Reading a minibinder's interface with a PilZ domain

The target, a PilZ domain-containing protein from an Acidobacteriota bacterium: MHPGSVNLKSESPAHPTNKSDPDRRGATRYYFAAIAEIIDLDKPGELVSVTRDLSTSGCFVKTTTPFPTGTLVRIRITHSGAEFAAIGHVTANVTPTGMGIVFTEIESNDRAILEGWLADPLSNPPD

The starting minibinder, 79 residues long: MRRRRRRRRKARILRILRRIYIIVVGGDPGIIDYDAILRRLRRIFDDIIENDNDEELIEIVVELYQLTLRKRRAQRAAQ

Modelled complex:
């Protein structure tokens, strides 16, 4: 008799839980709630949403009106008084409840902000 | 006791958001500093996430943020 895993999250194939694999070059995803402004760069369109998770290479944002896969976007994410911006595109991970975005162009100052957020849960506290 | 304190905090946050809404909707668009309002909304959002995680408050902030962005865009197009 075996109760098994009663728990909480089973493996999510689309979003790895806070595990990291030092032998891989993938980015660890963290549950992370922040306001995101997403601007469609191919045609008029913008969206304000809240992120579900964030990594150094992308995020998933919660929306019932996702952009199509492949849409080129500019995204701005704000947290703790700092702002991260990047160019990217909507990934194949599009559902009725949200969309994945991969970051394809990040300037060095923005990368440092993003890495600071993910390295320390208390990084950059607001004042 | 703790329910009463939480209700008072939520009511205070709602009053702040209502005041921001009145400024954004009814204020003089020629003099409103929408960037300052957006910065204040981001601080309120972070505070809600850290202390309340209240879905109703989050939705109100996000909607007001989006409205403020639309007003800023209209202000810039008129100038």
């Amino acid at each position: 008799m075996h109760p098994g895993s009663v728990n909480l999250k089973s493996e999510s194939p689309a979003h790895p839980t806070n595990k990291s694999d030092p032998d891989r070059r993938g980015a660890t995803r963290y549950y992370f709630a922040a306001i995101a402004e997403i601007i469609d760069l191919d045609k008029p369109g913008e969206l304000v949403s809240v992120t579900r998770d964030l990594s150094t290479s992308g995020c998933f944002v919660k929306t019932t009106t996702p952009f199509p896969t492949g849409t080129l976007v500019r995204i701005r994410i704000t947290h703790s008084g700092a702002e991260f911006a990047a160019i990217g595109h909507v990934t194949a991970n599009v559902t009725p409840t949200g969309m994945g975005i991969v970051f394809t162009e990040i300037e060095s100052n923005d990368r440092a902000i993003l890495e600071g957020w993910l390295a320390d849960p208390l990084s950059n506290p607001p004042d | 006791m703790r329910r009463r304190r939480r209700r008072r905090r939520k009511a205070r946050i709602l009053r702040i958001l209502r005041r921001i809404y009145i400024i954004v909707v009814g204020g003089d668009p020629g003099i409103i500093d929408y960037d300052a309002i957006l910065r204040r909304l981001r601080r309120i959002f972070d505070d809600i996430i850290e202390n309340d995680n209240d879905e109703e408050l989050i939705e109100i902030v996000v909607e007001l943020y989006q409205l403020t962005l639309r007003k800023r865009r209209a202000q810039r197009a008129a100038q």

The site lies mostly on the target's strands, where Ala33, Ala34, Ile35, Val48 and Val50 offer a nonpolar patch. Nearby, the target presents acidic Glu37 and Glu46, Thr78, and a loop containing Ser80. The binder meets this surface with its second and third helices.

Every structure and outcome here is a computed prediction, with nothing measured in a lab. Each round mutates the current lead, the best design so far. Residues below belong to the binder unless marked as the target's.

On helix 3, Gln66 rests against target Val48, and Arg73 forms a salt bridge with target Glu46. Does a variant with Q66F and R73Y gain or lose affinity? It is predicted to lose affinity. Phe66 covers target Glu46, Leu47 and Val48, and Tyr73 hydrogen-bonds to target Glu37, while Tyr65 leaves target Glu37 and Val48. The new contacts may not repay the lost salt bridge.

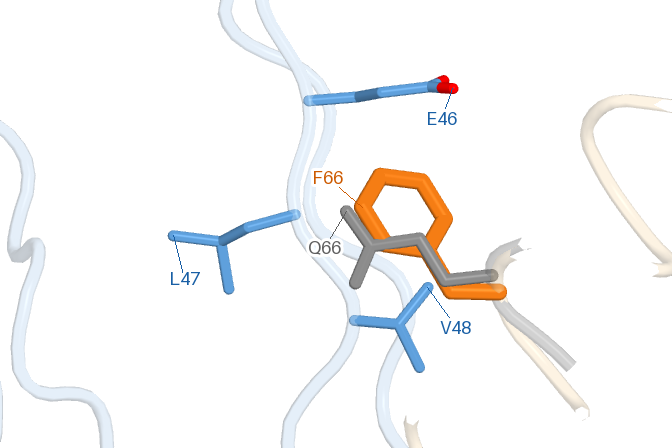
Q66F beside target Glu46, Leu47 and Val48, with the old side chain gray, the new one orange and target residues blue. Throughout, dashed lines are the polar contacts of just the one model drawn; the text counts only contacts that most of the models share.

Asp46, on helix 2, hydrogen-bonds to the backbone of target Ser80, while Val61, on helix 3, grazes target Ile35. Should we expect D46P with V61T to boost binding? No, expect a steep decline. No reliable bound arrangement emerges. Proline cannot make aspartate's hydrogen bond and may also distort the helix.

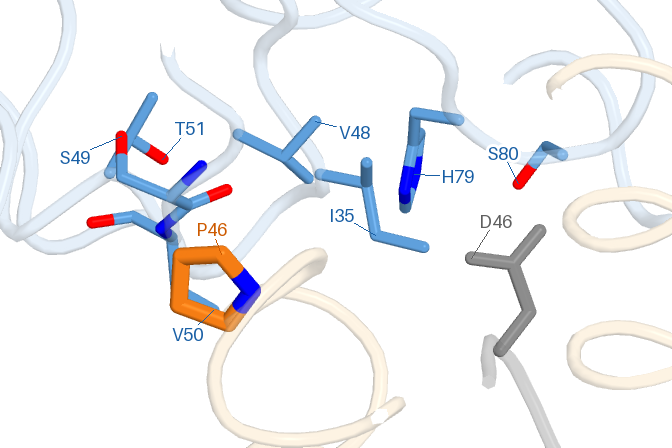
D46P overlaid on the earlier pose, with target Ile35, His79 and Ser80.

Phe45, on helix 2, lies across target Ala33, Ala34, Ile35 and Val50, while Asp46 holds the target's loop. If we can afford only improvements, does F45Y with D46S qualify? It doesn't; predicted binding falls sharply, and the binder's placement becomes uncertain. Tyrosine's hydroxyl may suit the nonpolar patch poorly, and serine may not reach the loop.

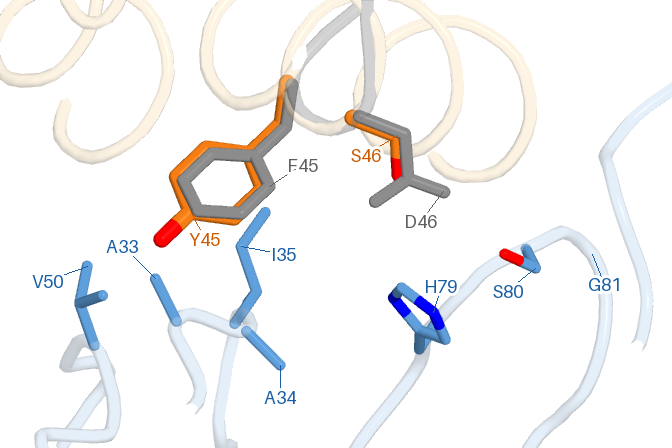
F45Y and D46S overlaid on the earlier pose, near target Ala33, Ile35, Val50 and Ser80.

Glu50, on helix 2, has no lasting target contact, and Val62, on helix 3, only brushes target Val48 and Val50. Where should E50A with V62I rank against the current lead? Far above it in predicted binding, so both mutations carry forward. Ile62 settles against target Ile35, Val48 and Val50, while Ala50 stays unengaged. Isoleucine's extra carbon plausibly fills a nonpolar gap, though neither mutation is tested alone.

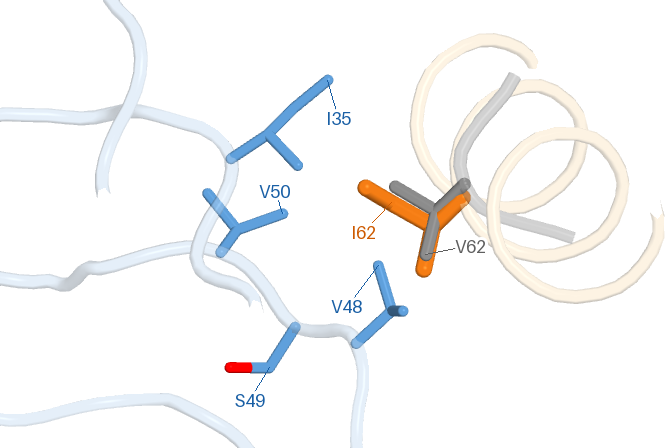
V62I with target Ile35, Val48, Ser49 and Val50.

Arg42, on helix 2, leans on target Thr78, and Asp46 bonds to target Ser80. What are R42Y and D46S likely to do to binding? They are predicted to diminish it greatly. Tyr42 meets target Ile35, Thr78 and His79 and bonds to the target's Ser80 backbone, but Ser46 disengages and Tyr65 leaves target Glu37. Reaching the loop from elsewhere apparently does not replace Asp46.

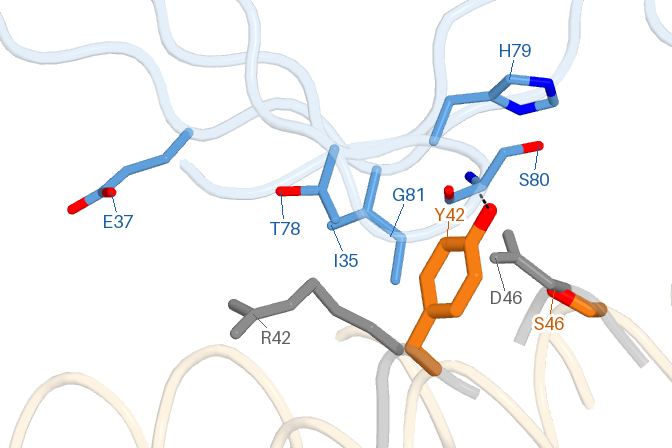
R42Y and D46S with target Ile35, Thr78, His79 and Ser80.

Neither Arg3, on helix 1, nor Gly30, in a loop, steadily touches the target. Does R3P with G30M raise, lower or preserve binding? It raises predicted binding, and this variant becomes the current lead. Neither new residue engages the target, so the contacts leave the gain unexplained.

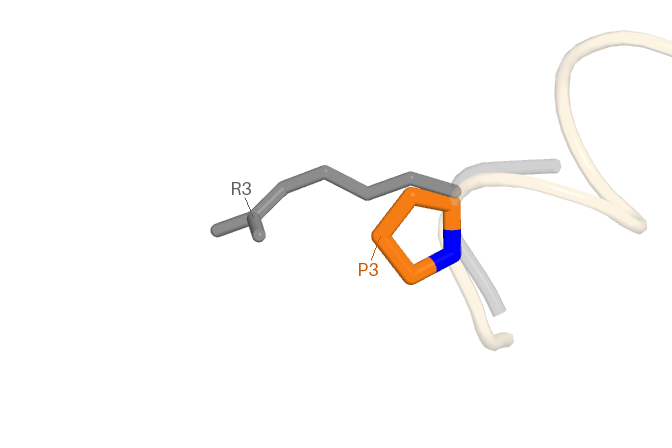
R3P, with no target residue close enough to draw.

Arg42 touches target Thr78 and sits near the like-charged target Arg76, while Arg73 pairs with target Glu46. Is affinity gained or lost with R42K and R73K? Modelled affinity is lost. Lys42 still meets target Thr78, but Lys73 only skims target Glu46. Lysine keeps the charge yet may lack the reach for that bridge.

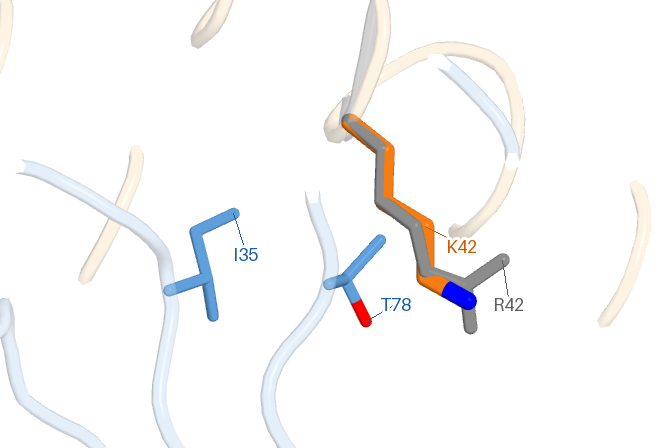
R42K near target Ile35 and Thr78, with the old binder overlaid on the new pose.

Phe45 covers the nonpolar patch, and Leu69, on helix 3, rests on target Glu37. Should F45M with L69R boost binding? No, a large decline is expected. Arg69 forms salt bridges with target Glu37 and Glu46, but Met45 keeps only target Ile35, which Ile62 loses. The added charge pairing seems unable to offset thinner nonpolar coverage.

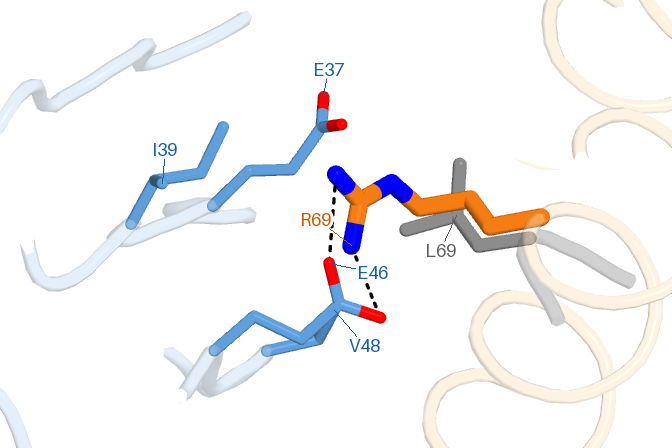
L69R with target Glu37, Ile39, Glu46 and Val48.

Arg42 lies by target Thr78 and Arg76, and Asp46 holds target Ser80. Would R42L with D46N earn a place on a budget reserved for better binders? It wouldn't; computed binding drops steeply. Leu42 touches target Ile35 and Thr78, and Arg70 bridges to target Glu46, but Asn46 lets go and Tyr65 leaves target Glu37 and Val48. Asparagine is about aspartate's size, suggesting that the loop prefers a charged hydrogen-bond acceptor.

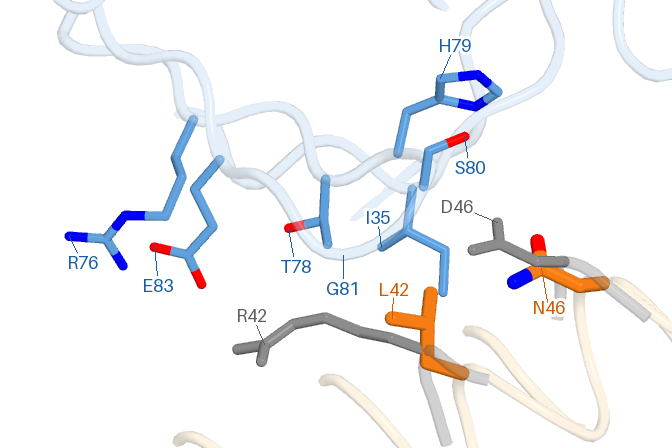
R42L and D46N with target Ile35, Arg76, Thr78 and Ser80.

Tyr65, on helix 3, contacts target Ile35 and Val48 and hydrogen-bonds to target Glu37, while Gln66 touches target Val48. How should Y65F with Q66I rank against the current lead? Far below it in predicted binding, with no dependable placement. Both mutations remove polar groups near the target's acidic edge, and either could be responsible.

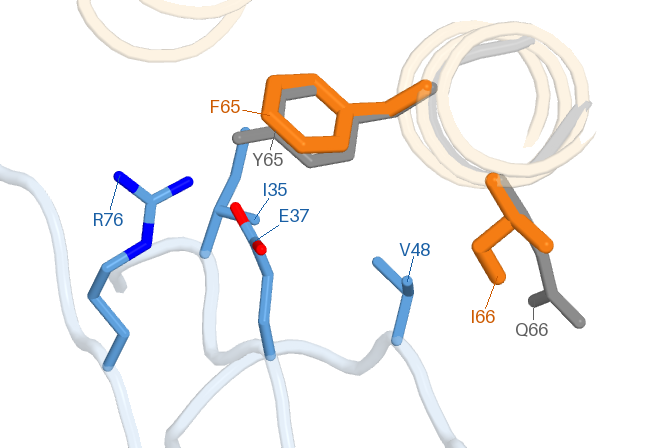
Y65F and Q66I overlaid on the earlier pose, near target Ile35, Glu37 and Val48.

Leu69 meets target Glu37, and Arg73 bridges to target Glu46. Do L69G and R73Q raise, lower or preserve binding? They lower it greatly in the prediction. Gly69 loses contact, Gln73 scarcely reaches target Glu46, and the binder shifts. Lost charge pairing and a more flexible helix may both contribute.

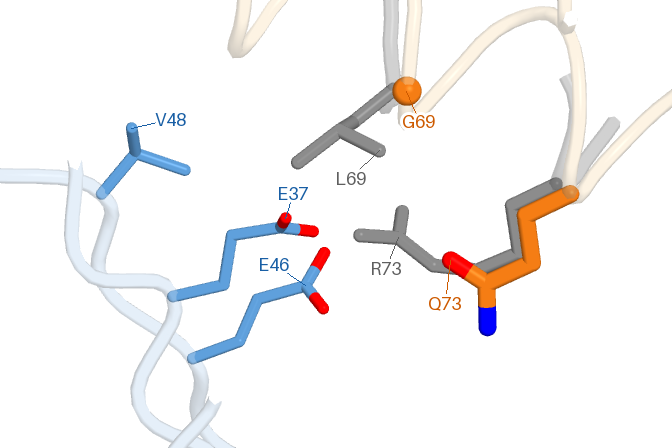
L69G and R73Q with target Glu37, Glu46 and Val48.

Tyr65 spans target Ile35, Glu37 and Val48, while Arg73 pairs with target Glu46. Does the Y65R and R73Y variant gain or lose affinity? It is predicted to lose a great deal. No convincing complex forms, so losing the ring at 65 and the charge at 73 are only possible causes.

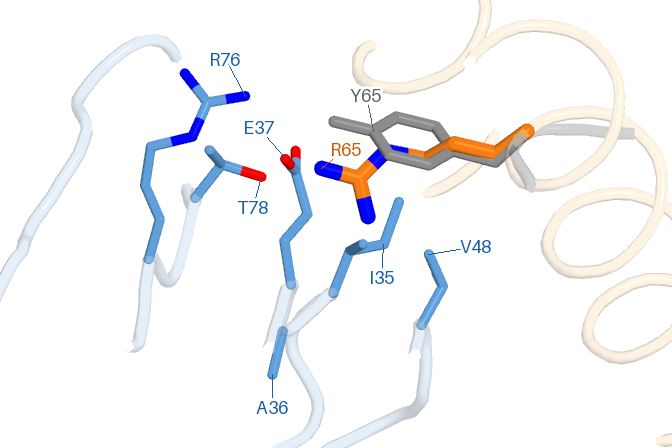
Y65R overlaid on the earlier pose, near target Ile35, Glu37, Val48 and Arg76.

Ile31, in a loop, has no stable target contact, and Arg42 touches target Thr78 near target Arg76. Should we expect a boost from I31E with R42A? Yes, a boost is predicted, and both join the current lead. Glu31 stays unengaged, and Ala42 just brushes target Ile35 and Thr78. Ile62 adds target Ser49, while Tyr65 gives up target Glu37 and Val48, so its hydrogen bond appears dispensable here. Relief of charge repulsion may help, though the two mutations' effects cannot be separated.

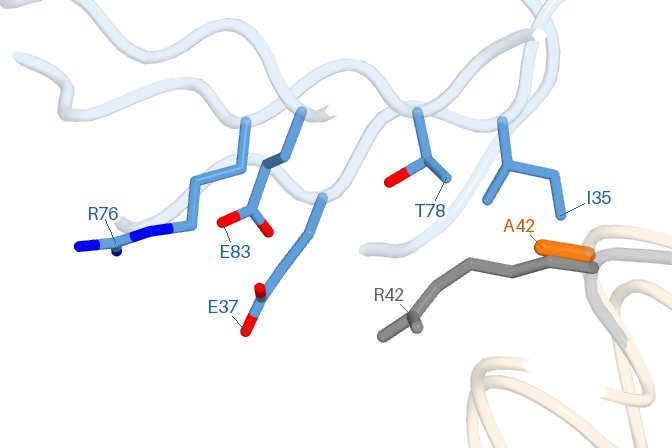
R42A with target Ile35, Arg76 and Thr78.

Phe45 sits on the nonpolar patch and Leu69 on target Glu37. With funds only for improvements, do F45H and L69H qualify? They don't; modelled binding goes far down. His69 hydrogen-bonds to target Glu37 and Glu46, but His45 retains only target Ala34 and Ile35, and Ile62 loses target Val48 and Ser49. A smaller, more polar ring probably fits the patch poorly.

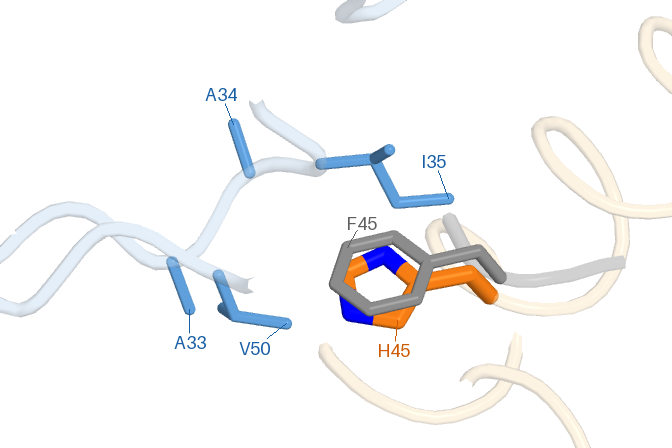
F45H with target Ala33, Ala34, Ile35 and Val50.

Phe45 and Asp46 still engage the patch and target Ser80, respectively. Where does F45Y with D46P rank? Far below the current lead in predicted binding. The binder finds no trustworthy position, perhaps because a buried hydroxyl and a helix-disturbing proline upset neighboring contacts.

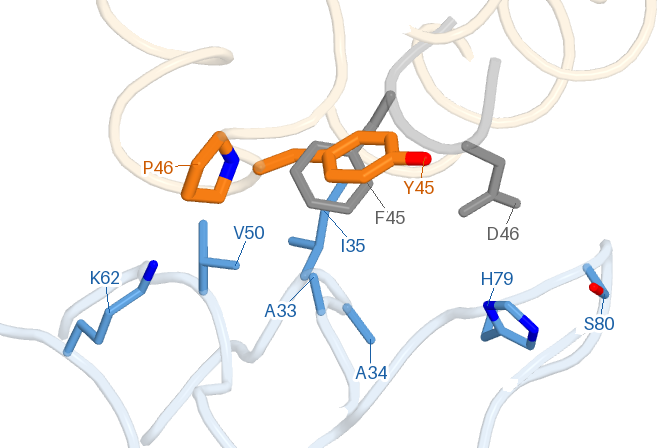
F45Y and D46P overlaid on the earlier pose, near target Ala33, Ile35, Val50 and Ser80.

Phe45 spans the patch, while Arg70, on helix 3, grazes target Glu46. What is F45V with R70Y likely to do to binding? It is expected to diminish it sharply. Val45 reaches only target Ile35, Ile62 loses that residue, and Tyr70 makes no lasting contact. Valine is probably too small to stand in for the ring.

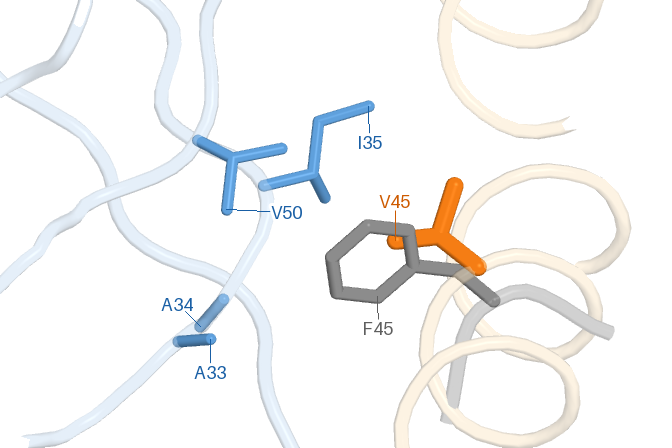
F45V with target Ala33, Ala34, Ile35 and Val50.

Asp46 bonds to target Ser80, and Ile49, on helix 2, touches target Ala33. Will D46S with I49L raise, lower or preserve binding? It lowers computed binding greatly. Leu49 still touches target Ala33, whereas Ser46 disengages. The missing hydrogen bond is the likelier cause, although leucine's different shape could matter.

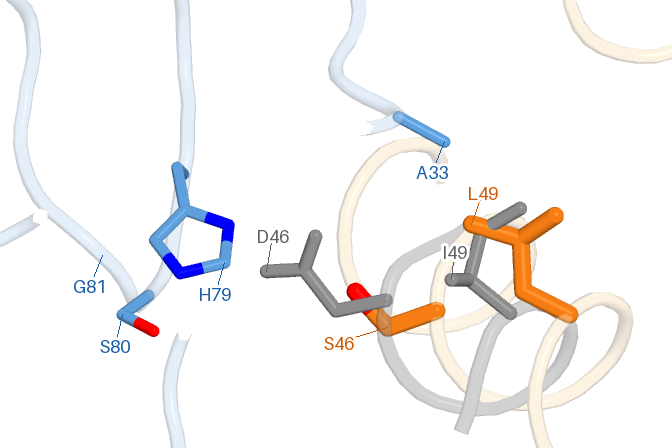
D46S and I49L with target Ala33, His79, Ser80 and Gly81.

Arg5 and Ile13, on helix 1, have no consistent target contact. Is affinity gained or lost with R5E and I13A? Neither; predicted affinity is about the same, and the current lead stays. The replacements also remain out of contact, which fits the flat result.

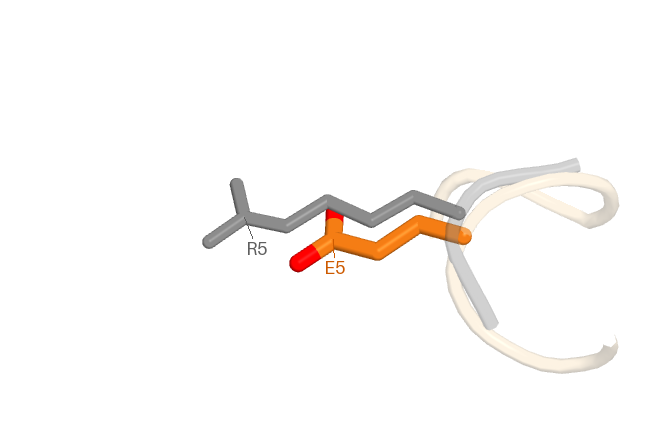
R5E, with no target residue near enough to show.

Phe45 covers the patch, and Arg73 bridges to target Glu46. Should F45L with R73Y boost binding? No, expect a large decline. Leu45 holds only target Ile35, and Tyr73 has no steady partner. Nonpolar character alone seems insufficient at 45, though the salt bridge disappears too.

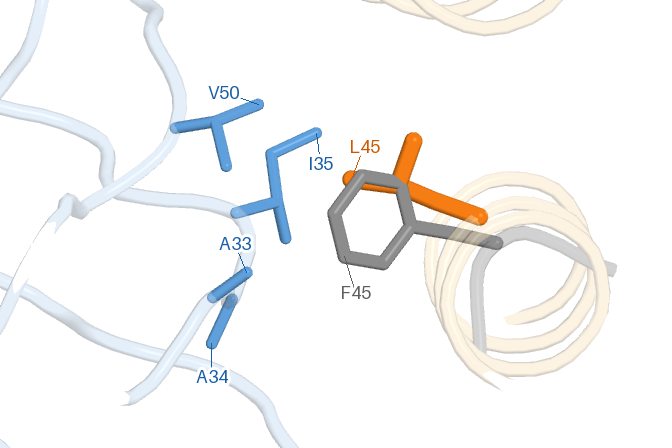
F45L with target Ala33, Ala34, Ile35 and Val50.

The best design carries R3P, G30M, I31E, R42A, E50A and V62I. Its interface is modelled with confidence, and it is predicted to bind far better than the start.

Its sequence: MRPRRRRRRKARILRILRRIYIIVVGGDPMEIDYDAILRRLARIFDDIIANDNDEELIEIVIELYQLTLRKRRAQRAAQ

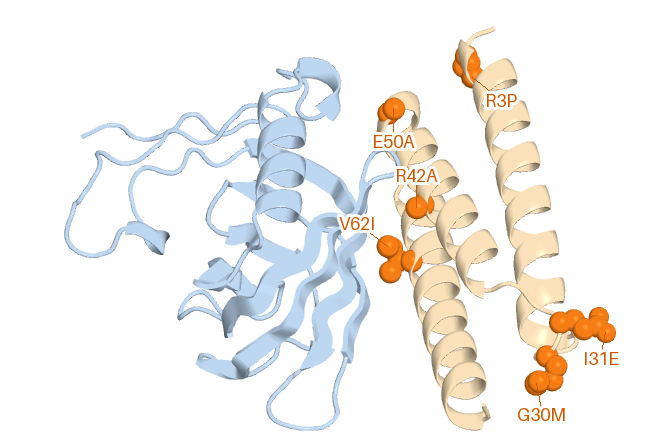
The final complex, with the target pale blue, the binder pale orange and side chains that differ from the start as orange spheres.

The predictions favor a binder that covers the target's nonpolar strands and holds their polar edges. On helix 2, that means Phe45 across target Ala33, Ala34, Ile35 and Val50, Asp46 bonded to the target's Ser80 backbone, and Ile49 against target Ala33. A small, neutral residue at 42 appears to suit the space near target Arg76. On helix 3, they favor the nonpolar bulk of Ile62 over target Ile35, Val48, Ser49 and Val50, and the long, positive Arg73 paired with target Glu46. Tyr65, Gln66 and Leu69 add support at target Ile35, Val48 and Glu37, respectively.

Because the mutations come in pairs, these preferences are inferences. Still, every variant that replaces Phe45, Asp46, Tyr65 or Arg73 is predicted to bind less well. The predictions argue against proline or glycine at the contacting helix positions tried, and against trading the phenylalanine's broad coverage for extra polar contacts at the edge.